User: How does this starting nanobody sit on its target, the anti-sigma factor antagonist from Rubrobacter xylanophilus?

Target: MEPERREAAGGPEEKNVSGYRELGRLDGLAAVELLPEGELDIESAEDFRRTFERLLGSGAAHFFVNLGGVVYMDSTGLGSLMQLYRRAREAGGSARFYDLRPEVREIFRLTHLDRIIEVDQTREAVLSAAGKRGLKKG

Starting design: QVQLQESGGGLVQAGGSLRLSCAVSGISLNRLFMYWYRQAPGKQRELVAIILQFGFIYYADSAKGRFTISRDNTKNTVYLQMDNLKPEDTAVYYCNAILIYDSYWGQGTQVTVSS

In silico complex, binder last:
């Protein structure tokens, strides 16, 4: 039995929590990228919430949320993203969402959350802007 | 069948307060995005407030500081507490619920603020 891609991930486990990576620090606060995949629904939203609450508790405050792997979400999933937005701001940080698929972008539009959240950003643009604001590895 | 029923509107003097209720039937409130809108005579319907699951709340600038949206999941009801009312708050207030691609509206409740 040959190892799966999961076994090869004996490397950086941070891709999998519901996938996250450490990006460094911004304004003295830890910055992480979150990479949810598939459907963001009642079950996976609970895992997503558990993940970002743990990261908040360990000092993360800037959340870079890569939605490129999210193909669908229900209201619970979208609500969990907005909870992260609020919680990050309460911690003195931020939450940014990028690489939205068209179906997901439409959900933000239908719910009017595109008035609060920029929905047309790419990962490259978001990380470049953060670099200009002083995002530093380490 | 999902239904939204607003109540609590009426006539109030400027500076007064009203509490609007939106009772939801046919679906659990915790599956919905909930909104208050208002429409004054001759104007477009405008957003007043949003309440989502997990405590996210947004207010339009016209409502911020004076209005408070809340929800009671056990009564399946959303509220809009409106304080320090002004004549320009006179409008029909509508409750709106969104379940992703489905949108539901109440019939509206009239709020009239006299000077």
């Amino acid at each position: 039995m040959e190892p799966e891609r999961r076994e090869a991930a004996g490397g950086p486990e941070e891709k999998n929590v519901s996938g996250y990576r450490e990006l460094g620090r911004l304004d003295g606060l830890a910055a992480v990228e979150l990479l949810p995949e598939g459907e963001l629904d009642i079950e996976s939203a609970e895992d997503f919430r558990r993940t970002f609450e743990r990261l908040l508790g360990s000092g993360a405050a800037h959340f870079f949320v890569n939605l490129g792997g999210v193909v669908y979400m229900d209201s619970t999933g979208l609500g969990s993203l907005m909870q992260l937005y609020r919680r990050a701001r309460e911690a003195g940080g931020s939450a940014r969402f990028y690489d939205l698929r068209p179906e997901v972008r439409e959900i933000f539009r239908l719910t009017h959350l595109d008035r609060i959240i920029e929905v047309d950003q790419t990962r490259e643009a978001v990380l470049s802007a953060a670099g200009k604001r002083g995002l530093k590895k380490g | 069948q999902v239904q939204l029923q607003e109540s609590g509107g009426g006539l109030v003097q400027a500076g007064g307060s009203l509490r609007l209720s939106c009772a939801v039937s046919g679906i659990s409130l915790n599956r919905l995005f909930m909104y208050w809108y208002r429409q004054a005579p001759g104007k477009q319907r405008e957003l007043v407030a949003i309440i989502l699951q997990f405590g996210f709340i947004y207010y339009a600038d016209s409502a911020k500081g004076r209005f408070t949206i809340s929800r009671d999941n056990t009564k399946n009801t959303v509220y809009l507490q409106m304080d320090n009312l002004k004549p320009e708050d006179t409008a029909v207030y509508y409750c709106n619920a969104i379940l992703i691609y489905d949108s539901y509206w109440g019939q509206g409740t009239q709020v009239t603020v006299s000077s």

Reply: Every structure and every effect on binding here comes from computation, not experiment. Numbering runs sequentially along each chain, with no antibody scheme.

The binder's CDR2 lies along a target helix, with F54 against target R49, T76, G79, S80 and Q83, and L52 and F56 against M82. In CDR1, F33 rests on target S75, L78 and T111. In CDR3, I100 meets target D74, S75 and I107, while Y101 meets L110. This design is the first parent sequence, meaning the best so far, against which each candidate is compared.

User: Does the F54L candidate bind more tightly than the parent sequence?

Reply: No, it is predicted to bind far less tightly. The F54 ring covers the target helix around G79, and with leucine the binder has no reliable placement. Glycine leaves an open patch on a helix, which a broad, flat ring probably fills better.

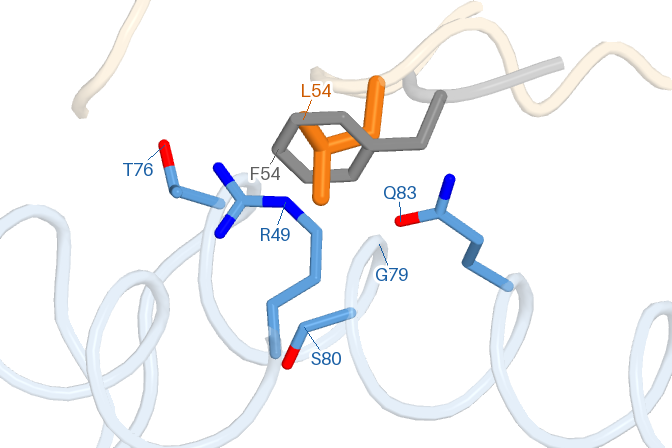
F54L beside target R49, T76, G79, S80 and Q83, with the old side chain gray, the new one orange and target residues blue. Only one of the repeated predictions is pictured each time, with dashes for its possible hydrogen bonds; the discussion ignores those that don't recur across predictions.

User: Say what D102S, in CDR3, does to the interaction.

Reply: It loosens the predicted interaction. Binder D102 has no lasting contact with the target, yet the serine candidate's position becomes uncertain. The contacts don't explain this.

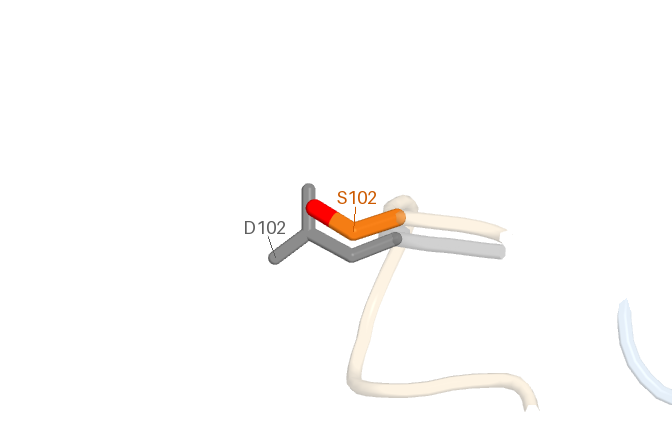
D102S laid onto the earlier design's pose, with no target residue close enough to draw.

User: Is the I100L candidate a weaker or stronger partner?

Reply: Weaker, the model suggests. Leucine trades isoleucine's contacts with target D74, S75 and I107 for Y72. CDR1 rearranges its hydrogen bonds, and binder L52 loses target M82 and L113. The new contacts apparently fail to repay those losses.

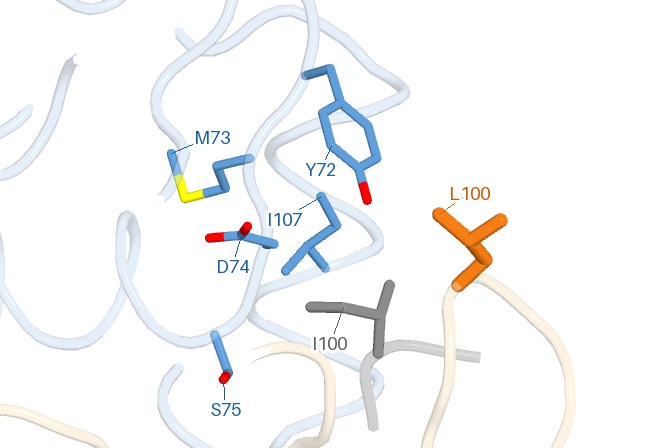
I100L with target Y72, M73, D74, S75 and I107.

User: Could Y58D, in CDR2, cost the binder some grip?

Reply: Yes, the predicted grip loosens. Binder Y58 lies against target I116, and aspartate leaves the docking uncertain. A short, charged side chain is probably a poor replacement for a ring beside that hydrophobic residue.

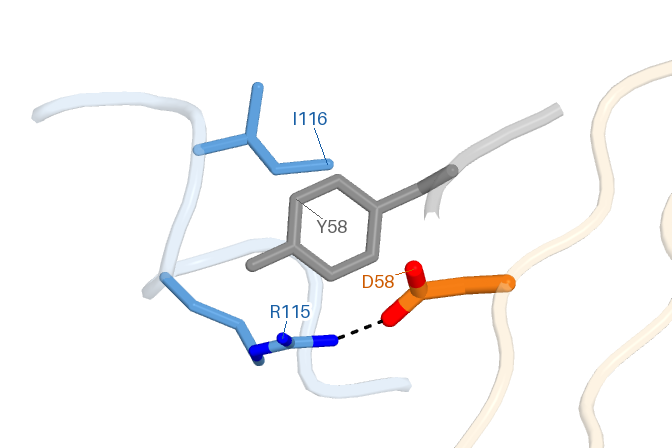
Y58D with target R115 and I116.

User: Were the binder to carry F33Y and F54I together, how would it fare?

Reply: Far worse than the parent sequence, by prediction. Both phenylalanines sit against target helices, and the candidate finds no dependable pose. Losing the F54 ring could be enough, given F54L, but neither substitution is isolated here.

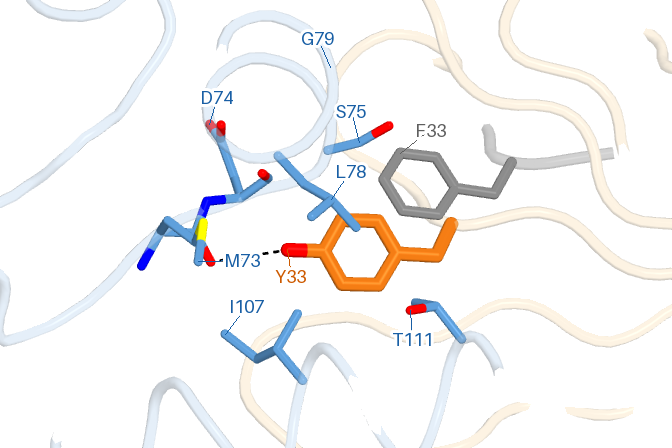
F33Y with target residues including S75, L78, I107 and T111.

User: Will I100R let the binder engage the target more strongly?

Reply: Yes, much more strongly in the model, and it becomes the parent sequence. Arginine leaves isoleucine's site, forms a salt bridge with target E39, and meets Y72 through side-chain contact and a backbone hydrogen bond. The pose shifts: binder N30 gains target I42 and T76, while some contacts of binder R31, Y35 and L52 disappear. Leucine also reaches Y72, so arginine's advantage plausibly lies in its length and charge, which suit this acidic loop.

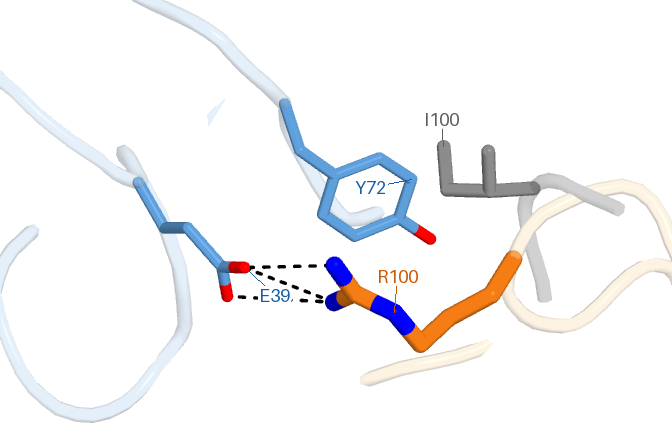
I100R with target E39 and Y72, the old binder laid onto the new pose.

User: Does the F33L candidate bind more tightly than this new parent sequence?

Reply: No, predicted binding is far weaker. Binder F33 now touches target D74, S75, L78, I107 and T111, whereas leucine keeps only S75 and T111. The ring seems necessary to reach the hydrophobic residues between the two helices.

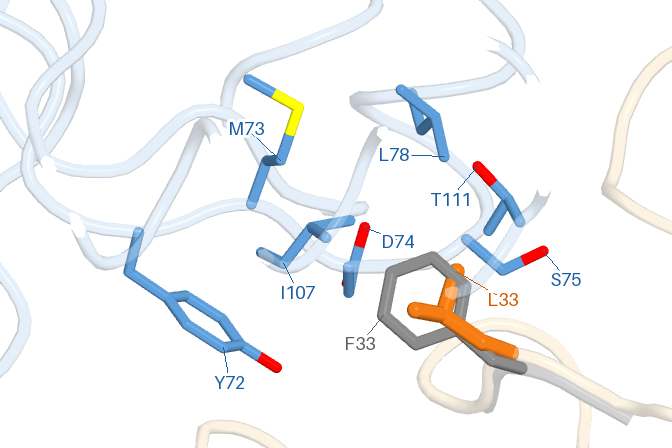
F33L with target residues including D74, S75, L78, I107 and T111.

User: What does R31K, in CDR1, do to the interaction?

Reply: It loosens it, according to the prediction. Binder R31 forms salt bridges with target D41 and E43 and leans on I42. Lysine merely grazes Y72, D74 and S75. Charge alone seems insufficient, perhaps because arginine's broad tip can bridge neighbouring carboxylates.

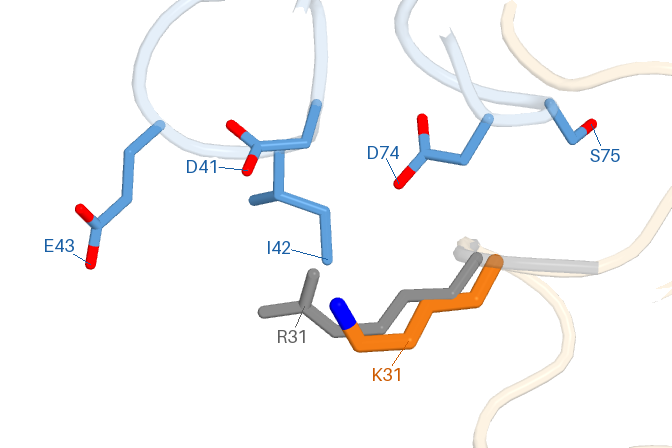
R31K with target D41, I42, E43, D74 and S75.

User: Is the L32V candidate a weaker or stronger partner?

Reply: Stronger, as modelled, and it becomes the parent sequence. Both leucine and valine make a backbone hydrogen bond to target S75, so the contacts don't account for the gain. Valine might help shape CDR1, but that is conjecture.

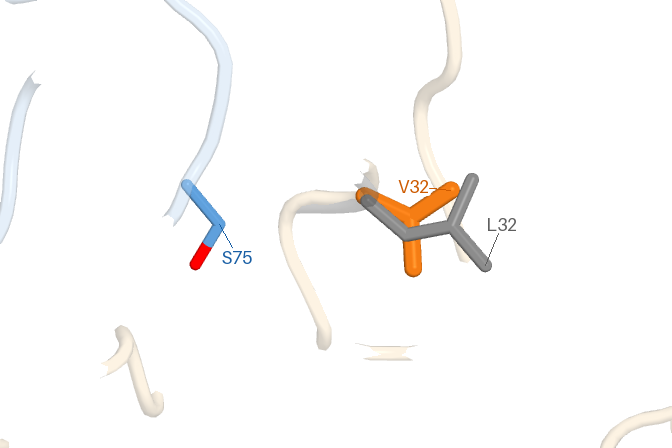
L32V with target S75.

User: With V32 in place, could F33L cost some grip?

Reply: Yes, the computed grip loosens greatly. Of the ring's contacts, leucine retains only target S75. Binder R31 also loses target I42 and E43, and V32 loses its hydrogen bond, suggesting that F33 helps seat its CDR1 neighbours.

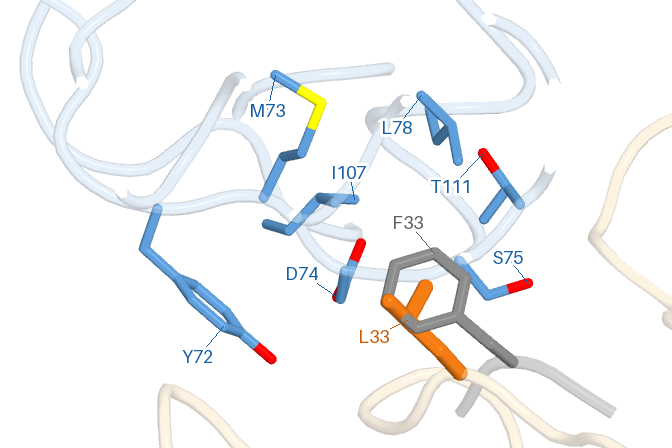
F33L with nearby target residues, including S75, L78, I107 and T111.

User: How would a binder carrying Y101R fare?

Reply: Likely worse than the parent sequence, the model says. Binder Y101 lies against target Y72, E103, E106 and I107 and hydrogen-bonds to the E103 backbone. Arginine holds no persistent contact despite the nearby glutamates, so this site appears to prefer a ring to an opposite charge.

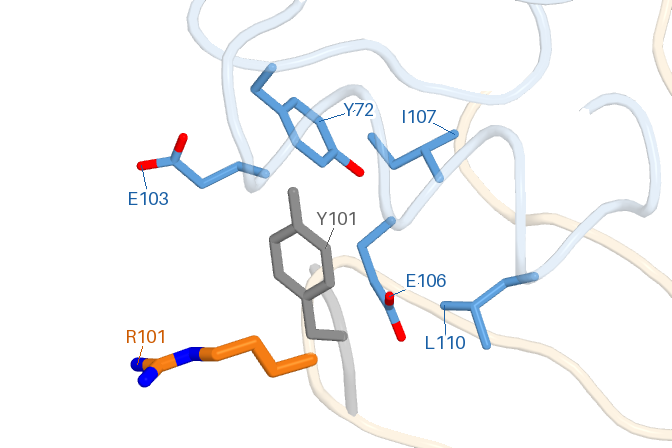
Y101R with target Y72, E103, E106, I107 and L110.

User: Will Q53L, in CDR2, let the binder engage more strongly?

Reply: No, much less strongly by prediction. Binder Q53 touches target S75 and T76, with a backbone hydrogen bond to S75. Leucine keeps only T76, though binder Y35 gains target T111. The hydroxyl-bearing start of this helix probably suits a polar neighbour.

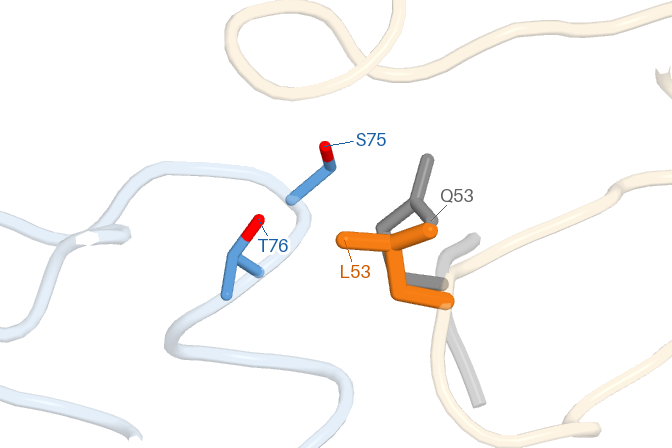
Q53L with target S75 and T76.

User: Does the F56L candidate bind more tightly than the parent sequence?

Reply: No, far less tightly in the model. Binder F56 spans a hydrophobic patch of target M82, L113 and I116. Leucine touches G79 and M82 instead, apparently too small to cover the patch.

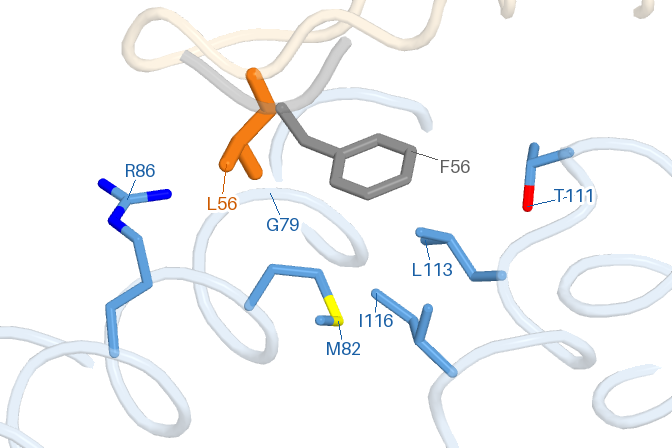
F56L with target residues including G79, M82, L113 and I116.

User: Say what L52Y does to the interaction.

Reply: It loosens the predicted interaction sharply. Tyrosine keeps leucine's contact with target L78, adds M82 and T111, and hydrogen-bonds to the T111 backbone. However, hydrogen bonds around target S75 rearrange, and binder F54 loses target R49 and S80. The extra bulk may push its CDR2 neighbours out of place.

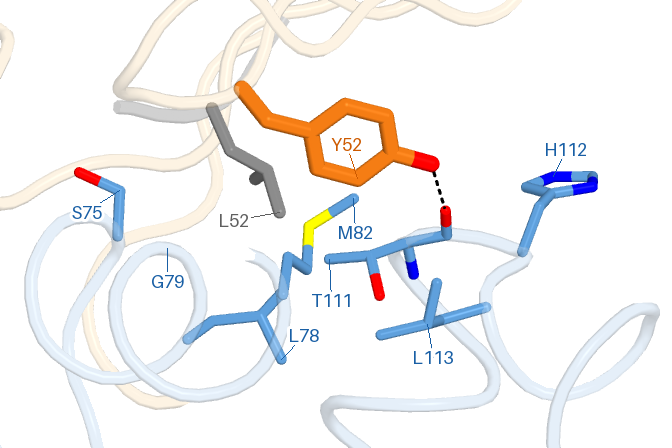
L52Y with target residues including S75, L78, M82 and T111.

User: Is a candidate with F56Y and R100G a weaker or stronger partner?

Reply: Much weaker, the prediction indicates, with no settled pose. Glycine removes the side chain that pairs with target E39, while tyrosine brings a hydroxyl to the hydrophobic patch around target M82. Their effects cannot be separated.

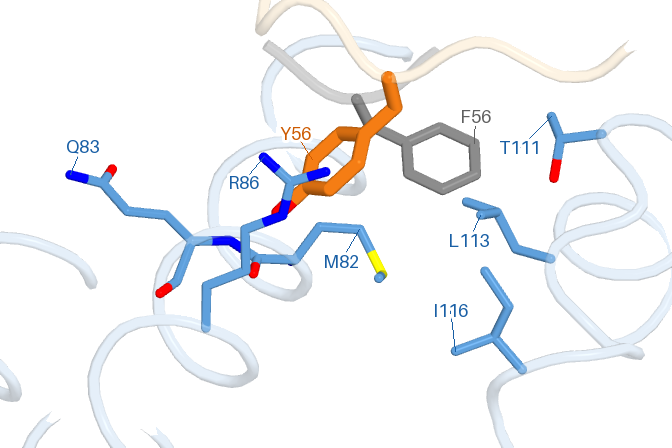
F56Y with target residues including M82, L113 and I116.

User: Could F54V cost the binder some grip?

Reply: Yes, the modelled grip loosens. Valine sustains none of the ring's contacts around target G79. Binder Q53 loses its backbone hydrogen bond to target S75, which binder L29 and N30 now engage. As with leucine and isoleucine, hydrophobicity without a ring seems inadequate.

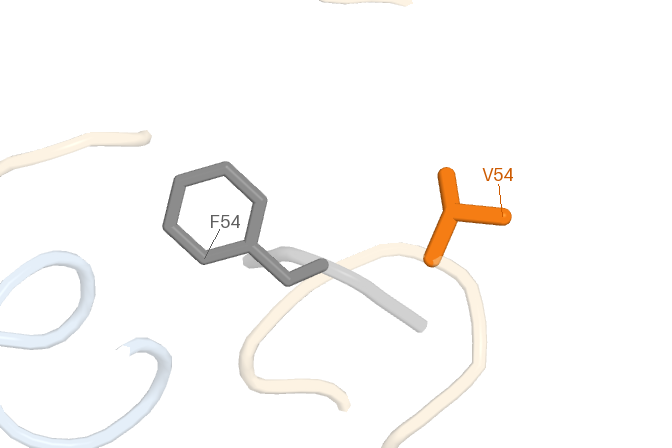
F54V, the old binder laid onto the new pose, with no target residue close enough to draw.

User: Were the binder to carry G55D and Y101F, how would it fare?

Reply: It is predicted to fare better, and both substitutions carry forward. In CDR2, G55 only brushes target R86, and aspartate makes no stable contact. F101 keeps tyrosine's ring contacts and adds target L110, while giving up the hydrogen bond to E103. That fits a preference for a ring there, but neither substitution can be credited alone.

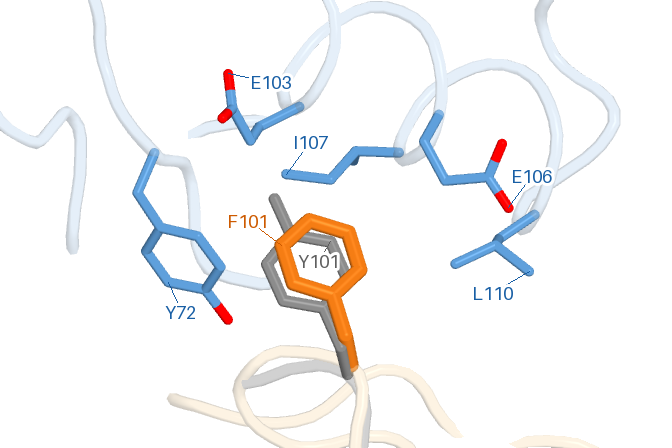
Y101F with target Y72, E103, E106, I107 and L110.

User: Which design is best overall?

Reply: The one carrying L32V, G55D, I100R and Y101F. Its predicted binding is far better than the starting design's, and its interface is modelled with confidence.

Final design: QVQLQESGGGLVQAGGSLRLSCAVSGISLNRVFMYWYRQAPGKQRELVAIILQFDFIYYADSAKGRFTISRDNTKNTVYLQMDNLKPEDTAVYYCNAILRFDSYWGQGTQVTVSS

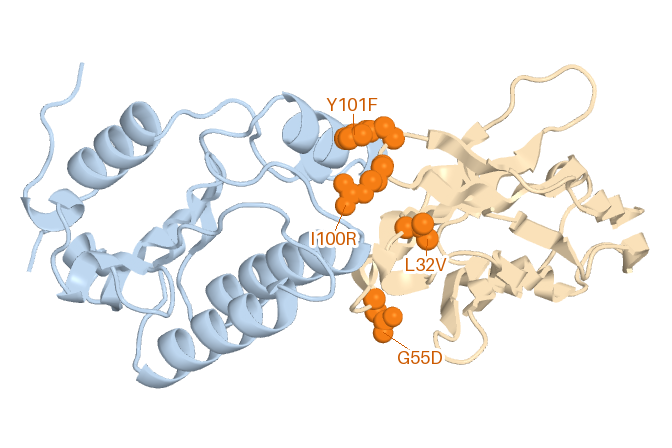
The whole final complex, target pale blue and binder pale orange, with side chains that differ from the start as orange spheres.

User: What does this target want from a binder?

Reply: The predictions favor aromatic rings against its helices: binder F33 at target L78, I107 and T111, F54 over G79, F56 at M82 and L113, and F101 along E103 to L110. They favor arginines facing its acidic loops, with binder R100 at target E39 and R31 at E43 and D74 in the final model. Near target S75, they favor polar Q53 and the backbone hydrogen bond of V32, with a modestly sized L52 beside target L78. Binder Y58, which ends up against target H112 and R115, also appears worth keeping, as does D102, for reasons the contacts don't reveal.

They disfavor aliphatic replacements for the rings at binder positions 33, 54 and 56, tyrosine's bulk at 52, leucine at 53 or 100, and lysine at 31. Charge in place of a ring also fares poorly in the predictions at 58 and 101, even with oppositely charged target residues nearby.